# Editing a nanobody against a widow spider protein

Let us begin with a tyrosine, the only one in our target sequence. It sits on a helix, in a site that also holds two histidines, a valine and several charged side chains. The target is alpha-latrotoxin-associated low molecular weight protein-2 from Latrodectus tredecimguttatus, and our binder is a nanobody.

Here is the target: QDSLDPAEFGCADDVNQAELLKNNDICLQCEDLHKEGVVFSLCKTNCFTTEYFQHCVKDLEEAKKEPPE

And here is the starting design: QLQLVESGGGLVQPGGSLRLSCAASGFTISDYYMAWVRQPHGKGLEYIATISKGSNRKWYSDSVKGRFTISRDNAKNTLYLQMNSLKPEDTAMYYCAKTVRFATGPVIIVYKGQGTQVTVSS

The predicted pose of the binder on its target:
């Protein structure tokens, strides 16, 4: 998918599409890491401005550096 | 058809002990942080203990620390709570919960069982 609908993420219509695609991918990876669909929903909320997006970024960074527990 | 079935509750005198079990089906508990939460009558849910996927990290609320022990048997898909030195204020419905644990953030309940009642009274 080369573009996403900003309204589905609570983003302004003029949001940078490259950033939207990048952040959506972060949230999808986070969902896969935690194996829970609610993680994606929390991560993407309010145009990726909630604490859940930041937690996802942090968790993905940790997963790249260490084996799973 | 996700299920968490708690058992082992009952009526016990102060100072007594109980061991709760939680049988999970429809998912593999080894993939998740698990928790015990409780709800005293007329109050909200209280997180009392959590356990990591491999049991190498455990957390307890101050209200139960030193008295309660969470454990899991991933091969049996079962979670346990050993409760010692029980007090009247431990009276509550106890629930097993499937959770998501963010490394630096909150623990989120994804699914909670129907619960088992623990009543501590003389």
């Amino acid at each position: 998918q080369d573009s996403l609908d900003p309204a589905e993420f609570g983003c302004a219509d003029d949001v940078n599409q490259a950033e939207l695609l990048k952040n959506n991918d972060i949230c999808l990876q986070c969902e896969d890491l935690h194996k829970e669909g609610v993680v994606f929903s929390l991560c993407k909320t309010n145009c990726f401005t909630t604490e859940y997006f930041q937690h996802c970024v942090k968790d993905l960074e940790e997963a790249k550096k260490e084996p799973p527990e | 058809q996700l299920q968490l079935v708690e058992s082992g509750g009952g009526l016990v005198q102060p100072g007594g002990s109980l061991r709760l079990s939680c049988a999970a089906s429809g998912f593999t508990i080894s993939d998740y942080y698990m928790a015990w939460v409780r709800q005293p009558h007329g109050k909200g849910l209280e997180y009392i203990a959590t356990i990591s996927k491999g049991s190498n990290r455990k957390w307890y609320s101050d209200s139960v620390k030193g008295r309660f022990t969470i454990s899991r048997d991933n091969a049996k898909n079962t979670l346990y709570l050993q409760m010692n030195s029980l007090k009247p204020e431990d009276t509550a419905m106890y629930y097993c919960a499937k959770t998501v644990r963010f490394a630096t953030g909150p623990v989120i309940i994804v699914y909670k069982g129907q619960g088992t009642q623990v009543t501590v009274s003389s």

Every structure and outcome you will meet is a prediction model's judgment, not a laboratory measurement. Residues are numbered sequentially along each chain, without an antibody scheme.

Our tyrosine is target Y52. At the start, F102 in the binder's third loop, CDR3, rests against it and against target H34, V39 and H55. Nearby, target E36 forms a salt bridge with binder K98 and touches binder Y32, V100 and V110. Each trial edits the running best and is compared with it.

## Trial 1: F102→T

We replace the binder's F102 with threonine, and the result is a large predicted loss. The phenyl ring spans target H34, V39, Y52 and H55, and without it the model cannot place the binder reliably. Threonine is probably too small and too polar to fill that space. We keep the starting design.

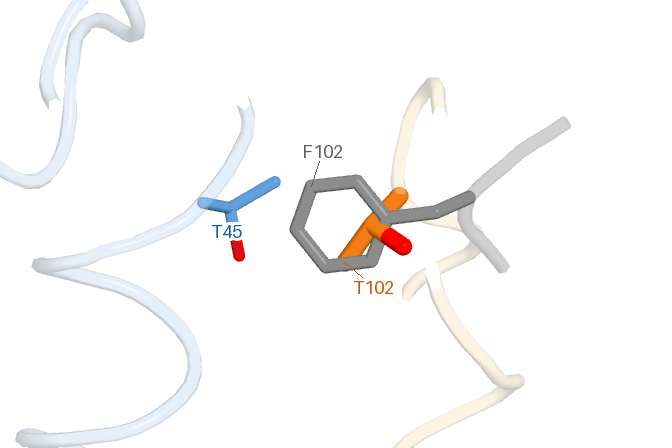
Binder F102→T near target T45, with the old binder laid onto the new pose, the old side chain gray, the new one orange and the target residue blue. In every panel, a dashed line is a polar contact in that particular model; the text follows the consensus of the predictions, so the two can differ.

## Trial 2: V110→N

Near the end of CDR3, V110→N makes predicted affinity much lower. Valine lies against target E36, whereas the asparagine variant has no dependable binding position. A compact, branched side chain may support this end of the loop better than a polar amide does. Valine stays.

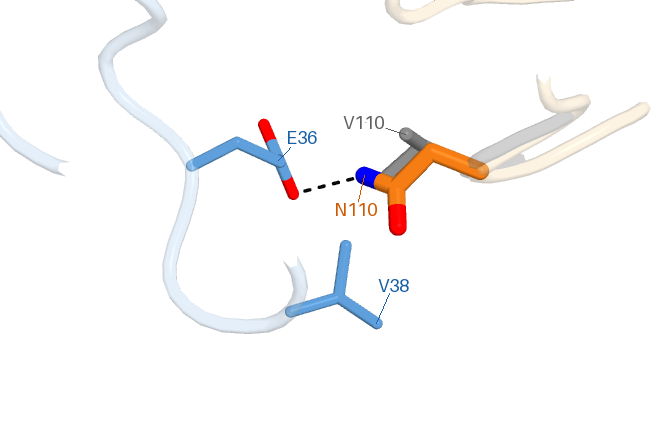
Binder V110→N with target E36 and V38.

## Trial 3: Y32→H

In the first loop, CDR1, Y32→H brings a predicted gain. Tyrosine touches target K35 and E36, hydrogen bonding to the backbone of K35 and also to E36. The smaller histidine keeps only the packing against K35. So the design improves while losing hydrogen bonds, and the contacts do not tell us why. This becomes the running best.

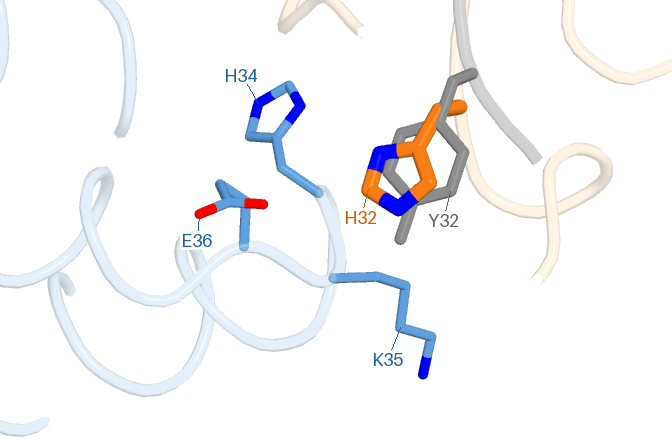
Binder Y32→H with target H34, K35 and E36.

## Trial 4: K53→R

Moving to CDR2, K53→R leaves predicted affinity about the same. Both side chains are long and positive, and both hydrogen bond to the backbone of target L33, which may be why they are interchangeable. Elsewhere, binder R57 gains a salt bridge to target E66, while binder P106 loses touch with target H55. The edit is not carried forward.

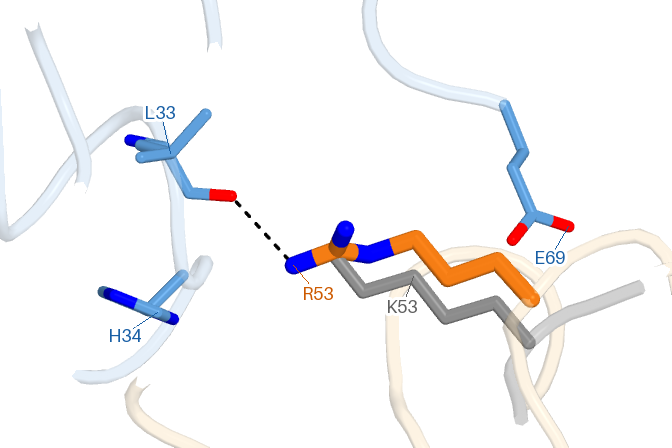
Binder K53→R with target L33, H34 and E69.

## Trial 5: K53→R, N56→R and V110→T

Combine K53→R and N56→R in CDR2 with V110→T, and the design is less likely to bind, by the model. Binder R53 now makes a backbone hydrogen bond to target E69, in place of lysine's bond to target L33. R56 forms a salt bridge with E69, where asparagine has no stable partner. T110 stays against target E36 and adds a hydrogen bond to it, and binder T104 gains one to target H55.

However, binder D31 and H32 both leave target K35, and binder P106 leaves H55. Those losses may outweigh the new polar contacts, though we cannot blame any one edit. All three are dropped.

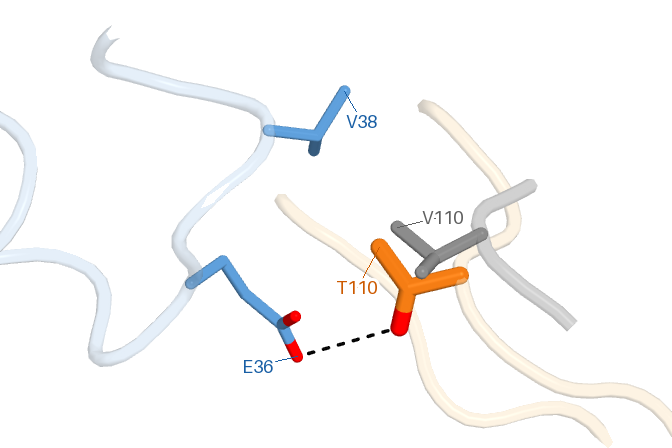
Binder V110→T with target E36 and V38.

## Trial 6: H32→Y, F102→T and I108→L

Reverting H32→Y alongside F102→T and I108→L in CDR3 gives a large predicted loss. Beforehand, binder H32 touches target K35, F102 occupies its largely aromatic patch, and I108 leans on target Y52. Afterward, there is no trustworthy pose to inspect. F102→T does similar damage alone, so it is the likely cause, and we learn little about the other two. The running best stands.

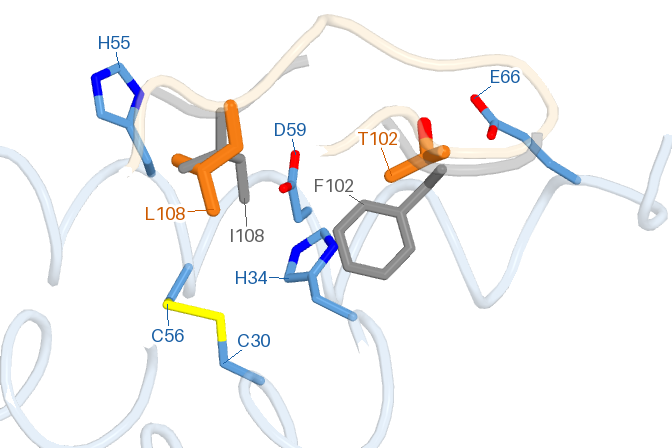
Binder F102→T and I108→L, with the old binder laid onto the new pose, among target C30, H34, H55, C56, D59 and E66.

## Trial 7: T104→Y

With T104→Y, in the middle of CDR3, predicted affinity is higher. Threonine only grazes target H55, K58 and D59, while tyrosine lies against target K58 and E62. An aromatic ring can cover the carbon stems of such charged side chains, which may explain the gain here, even though binder F102 loses contact with target V39. Y104 joins H32 in the running best.

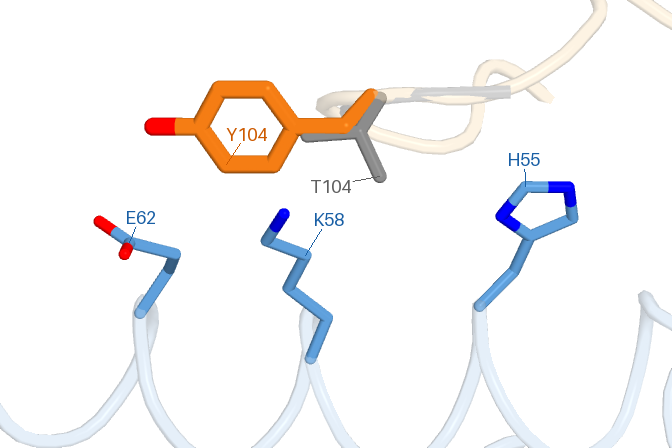
Binder T104→Y with target H55, K58 and E62.

## Trial 8: Y104→T, P106→V and V110→T

Three CDR3 edits, Y104→T, P106→V and V110→T, together make the design more likely to bind, by the model. The restored T104 gives up tyrosine's contact with target E62, but it now sits against target H55 and K58 and hydrogen bonds to H55. V106 touches H55 as proline does, and T110 touches target E36 as valine does.

The neighbors gain too: binder F102 reaches target D59, and binder A103 settles against K58 and D59. Perhaps removing proline's rigid ring lets the loop seat more closely, but no variant isolates that edit. We carry all three forward.

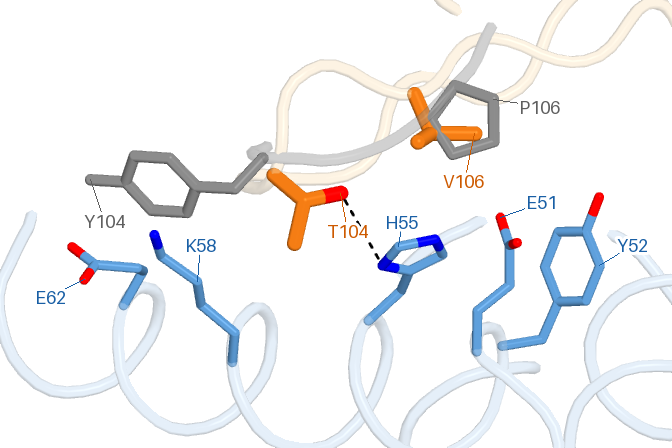
Binder Y104→T and P106→V with target E51, Y52, H55, K58 and E62.

## Trial 9: S55→R, A103→D and T104→L

Now take S55→R in CDR2 with A103→D and T104→L in CDR3: predicted affinity is far lower. In the running best, binder S55 just brushes target E69, A103 nestles among target K58, D59 and E62, and T104 bonds to target H55. The variant finds no convincing placement. Aspartate would put a negative charge beside two acids, and leucine has no hydroxyl to offer H55. Either could matter, as could the arginine, and none is kept.

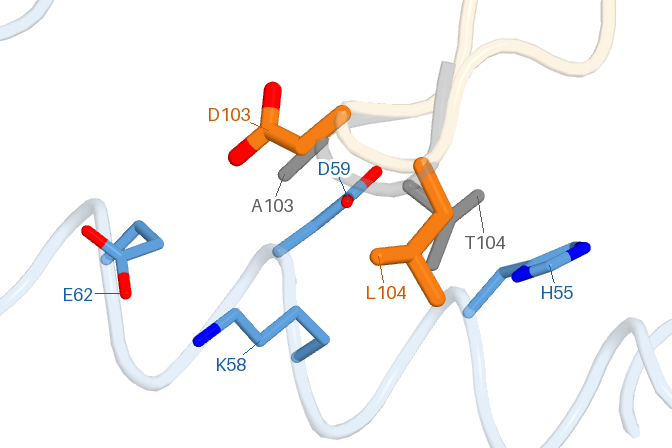
Binder A103→D and T104→L with target H55, K58, D59 and E62.

## Trial 10: V106→N

On its own, V106→N in CDR3 is a predicted loss. Asparagine still touches target H55, and binder N56 gains a hydrogen bond to target E69, but binder A103 comes away from target K58. A nonpolar side chain may suit the histidine ring better and help hold the loop against the helix. We stay with valine.

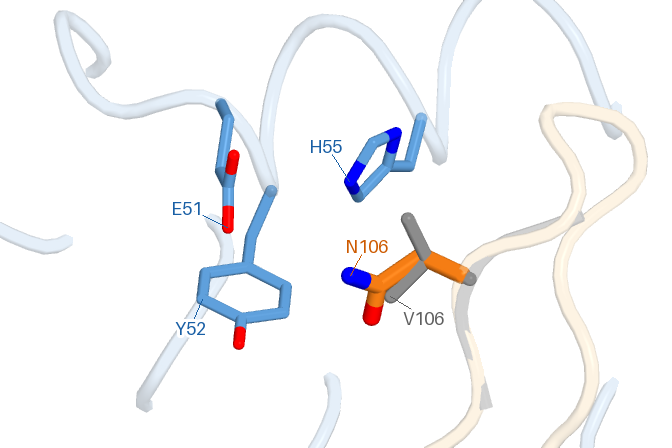
Binder V106→N with target E51, Y52 and H55.

## Trial 11: K53→I

Back in CDR2, K53→I makes the design much less likely to bind, by the model. Lysine here has only a glancing contact with target L33 and E69, and isoleucine has no lasting one. The larger changes are elsewhere: binder D31 and H32 lose target K35, and binder S52 loses its hydrogen bond to E69. Since arginine is tolerated in trial 4, this position probably favors a long, positive side chain facing an acidic target. Lysine remains.

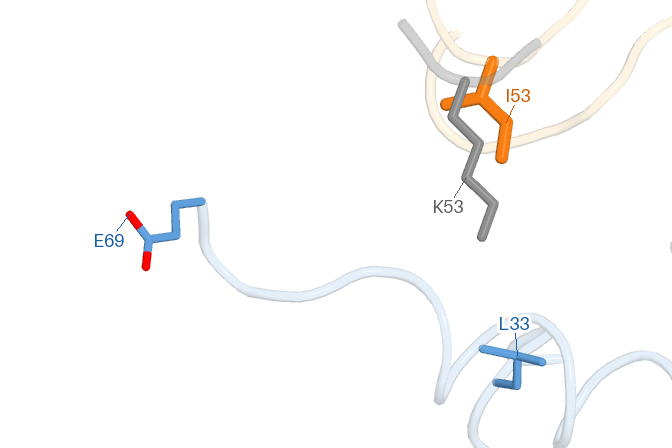
Binder K53→I with target L33 and E69.

## Trial 12: V100→L, T104→K and T110→H

A large predicted loss follows the CDR3 edits V100→L, T104→K and T110→H. Binder V100 fits against target H34, E36 and V39, T104 against H55 and K58, and T110 against E36. With all three enlarged, the model cannot settle on a complex. Crowding is plausible, as is repulsion between the new lysine and target K58, but we cannot separate them. The set is discarded.

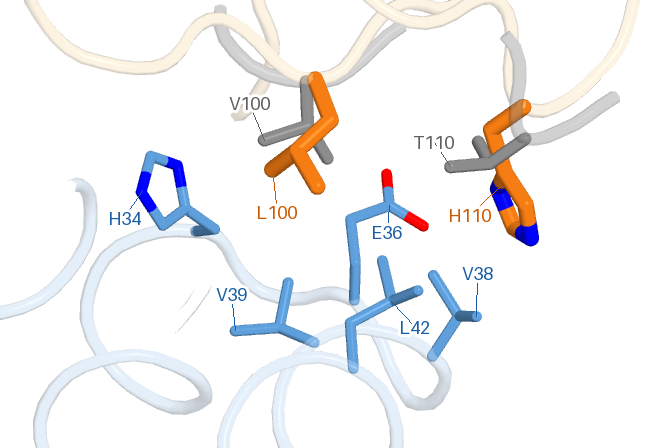
Binder V100→L and T110→H with target H34, E36, V38, V39 and L42.

## Trial 13: G54→A

Adding a methyl group to CDR2 with G54→A makes no clear difference to predicted affinity. Glycine's backbone hydrogen bond to target E69 gives way to alanine packing against that residue, and binder S52 also loses its bond there. E69 ends the target chain and may be mobile enough to accept either arrangement. We keep glycine.

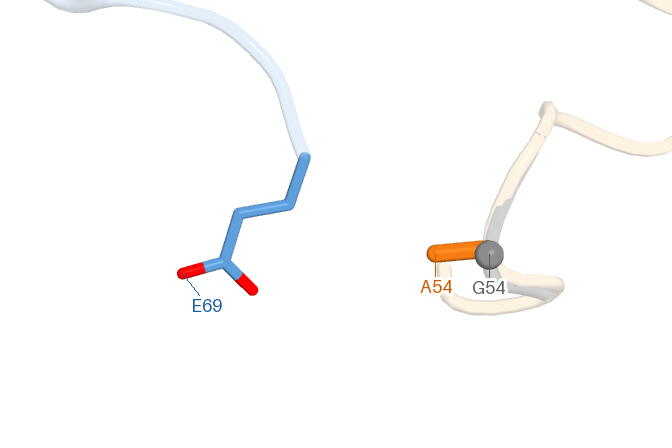
Binder G54→A with target E69.

## Trial 14: H32→Y, N56→R and V100→I

With one edit in each loop, H32→Y, N56→R and V100→I, predicted affinity is lower. Yet Y32 adds a hydrogen bond to the backbone of target K35, R56 adds a salt bridge to target E69, and I100 keeps valine's partners. Against that, binder S52 loses its bond to E69 and binder A103 loses target K58. No single cause is isolated, but notice that the R56 salt bridge again comes without an overall gain. The running best is unchanged.

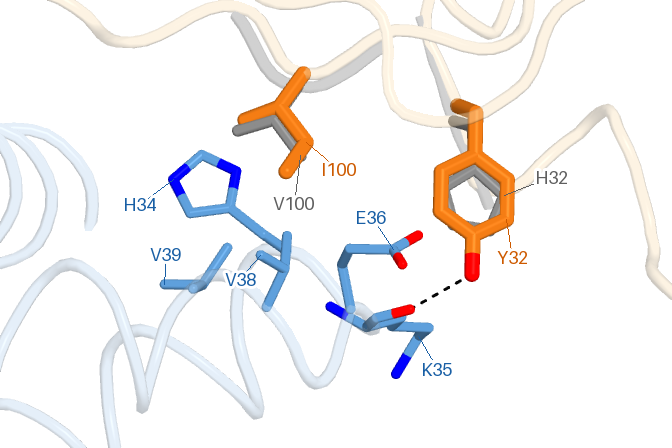
Binder V100→I and H32→Y with target H34, K35, E36, V38 and V39.

## Trial 15: N56→E, A103→W and T110→R

After N56→E, A103→W and T110→R, the design is far less likely to bind, by the model. The old residues touch target E69, the K58, D59 and E62 patch, and E36, respectively. The new pose is too uncertain to read. Glutamate may repel E69, tryptophan may not fit where alanine does, and arginine may be too long despite its suitable charge. We keep none of them.

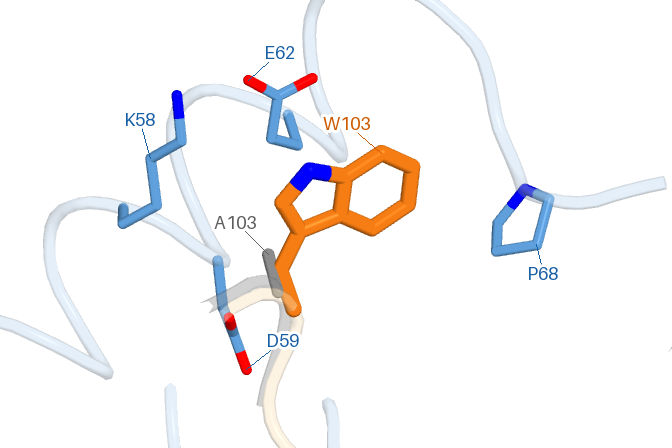
Binder A103→W with target K58, D59, E62 and P68.

## Trial 16: R57→Y

At the edge of CDR2, R57→Y produces a predicted loss. Arginine only skims target E69, and tyrosine makes no consistent contact. As with K53→I, binder D31 and H32 lose target K35, and binder S52 loses its bond to E69. That repetition suggests that positive charge in CDR2 helps orient the whole binder. Arginine stays.

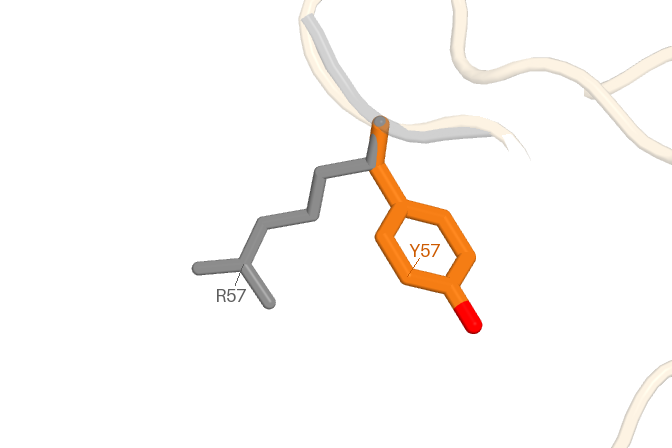
Binder R57→Y, with the old binder laid onto the new pose and no target residue close enough to draw.

## The overall best and what this target wants

The overall best is the design from trial 8, which differs from the start by Y32→H, P106→V and V110→T. Its predicted affinity is much higher than the starting design's, and the model is moderately confident of its interface.

Here is its sequence: QLQLVESGGGLVQPGGSLRLSCAASGFTISDHYMAWVRQPHGKGLEYIATISKGSNRKWYSDSVKGRFTISRDNAKNTLYLQMNSLKPEDTAMYYCAKTVRFATGVVIITYKGQGTQVTVSS

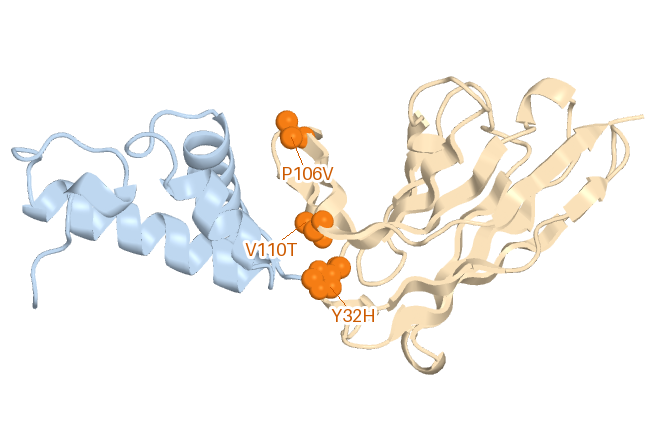
The whole final complex, with the target pale blue, the binder pale orange and the side chains from Y32→H, P106→V and V110→T as orange spheres.

The predictions favor an interface carried by CDR3. They want an aromatic ring at binder 102, against target H34, Y52, H55 and D59, with compact neighbors. Binder V100 meets target H34, E36 and V39, A103 lies close enough for a backbone hydrogen bond to target D59, and nonpolar V106 rests on target H55. Binder 104 can use threonine or tyrosine, depending on the rest of the loop. Target E36 takes a salt bridge from binder K98 and a small branched residue, threonine or valine, at binder 110.

Around that core, the predictions prefer histidine to tyrosine at binder 32, which joins D31 against target K35. They also favor positive side chains at binder 53 and 57, while binder S52, G54 and N56 hold target E69.

They disfavor threonine at binder 102, asparagine at 106 or 110, and removing either of those CDR2 charges. Bulky or charged replacements at 103 and 110 also look risky, though that evidence comes only from combined edits. And judge the whole interface, because here an added hydrogen bond or salt bridge can accompany a predicted loss.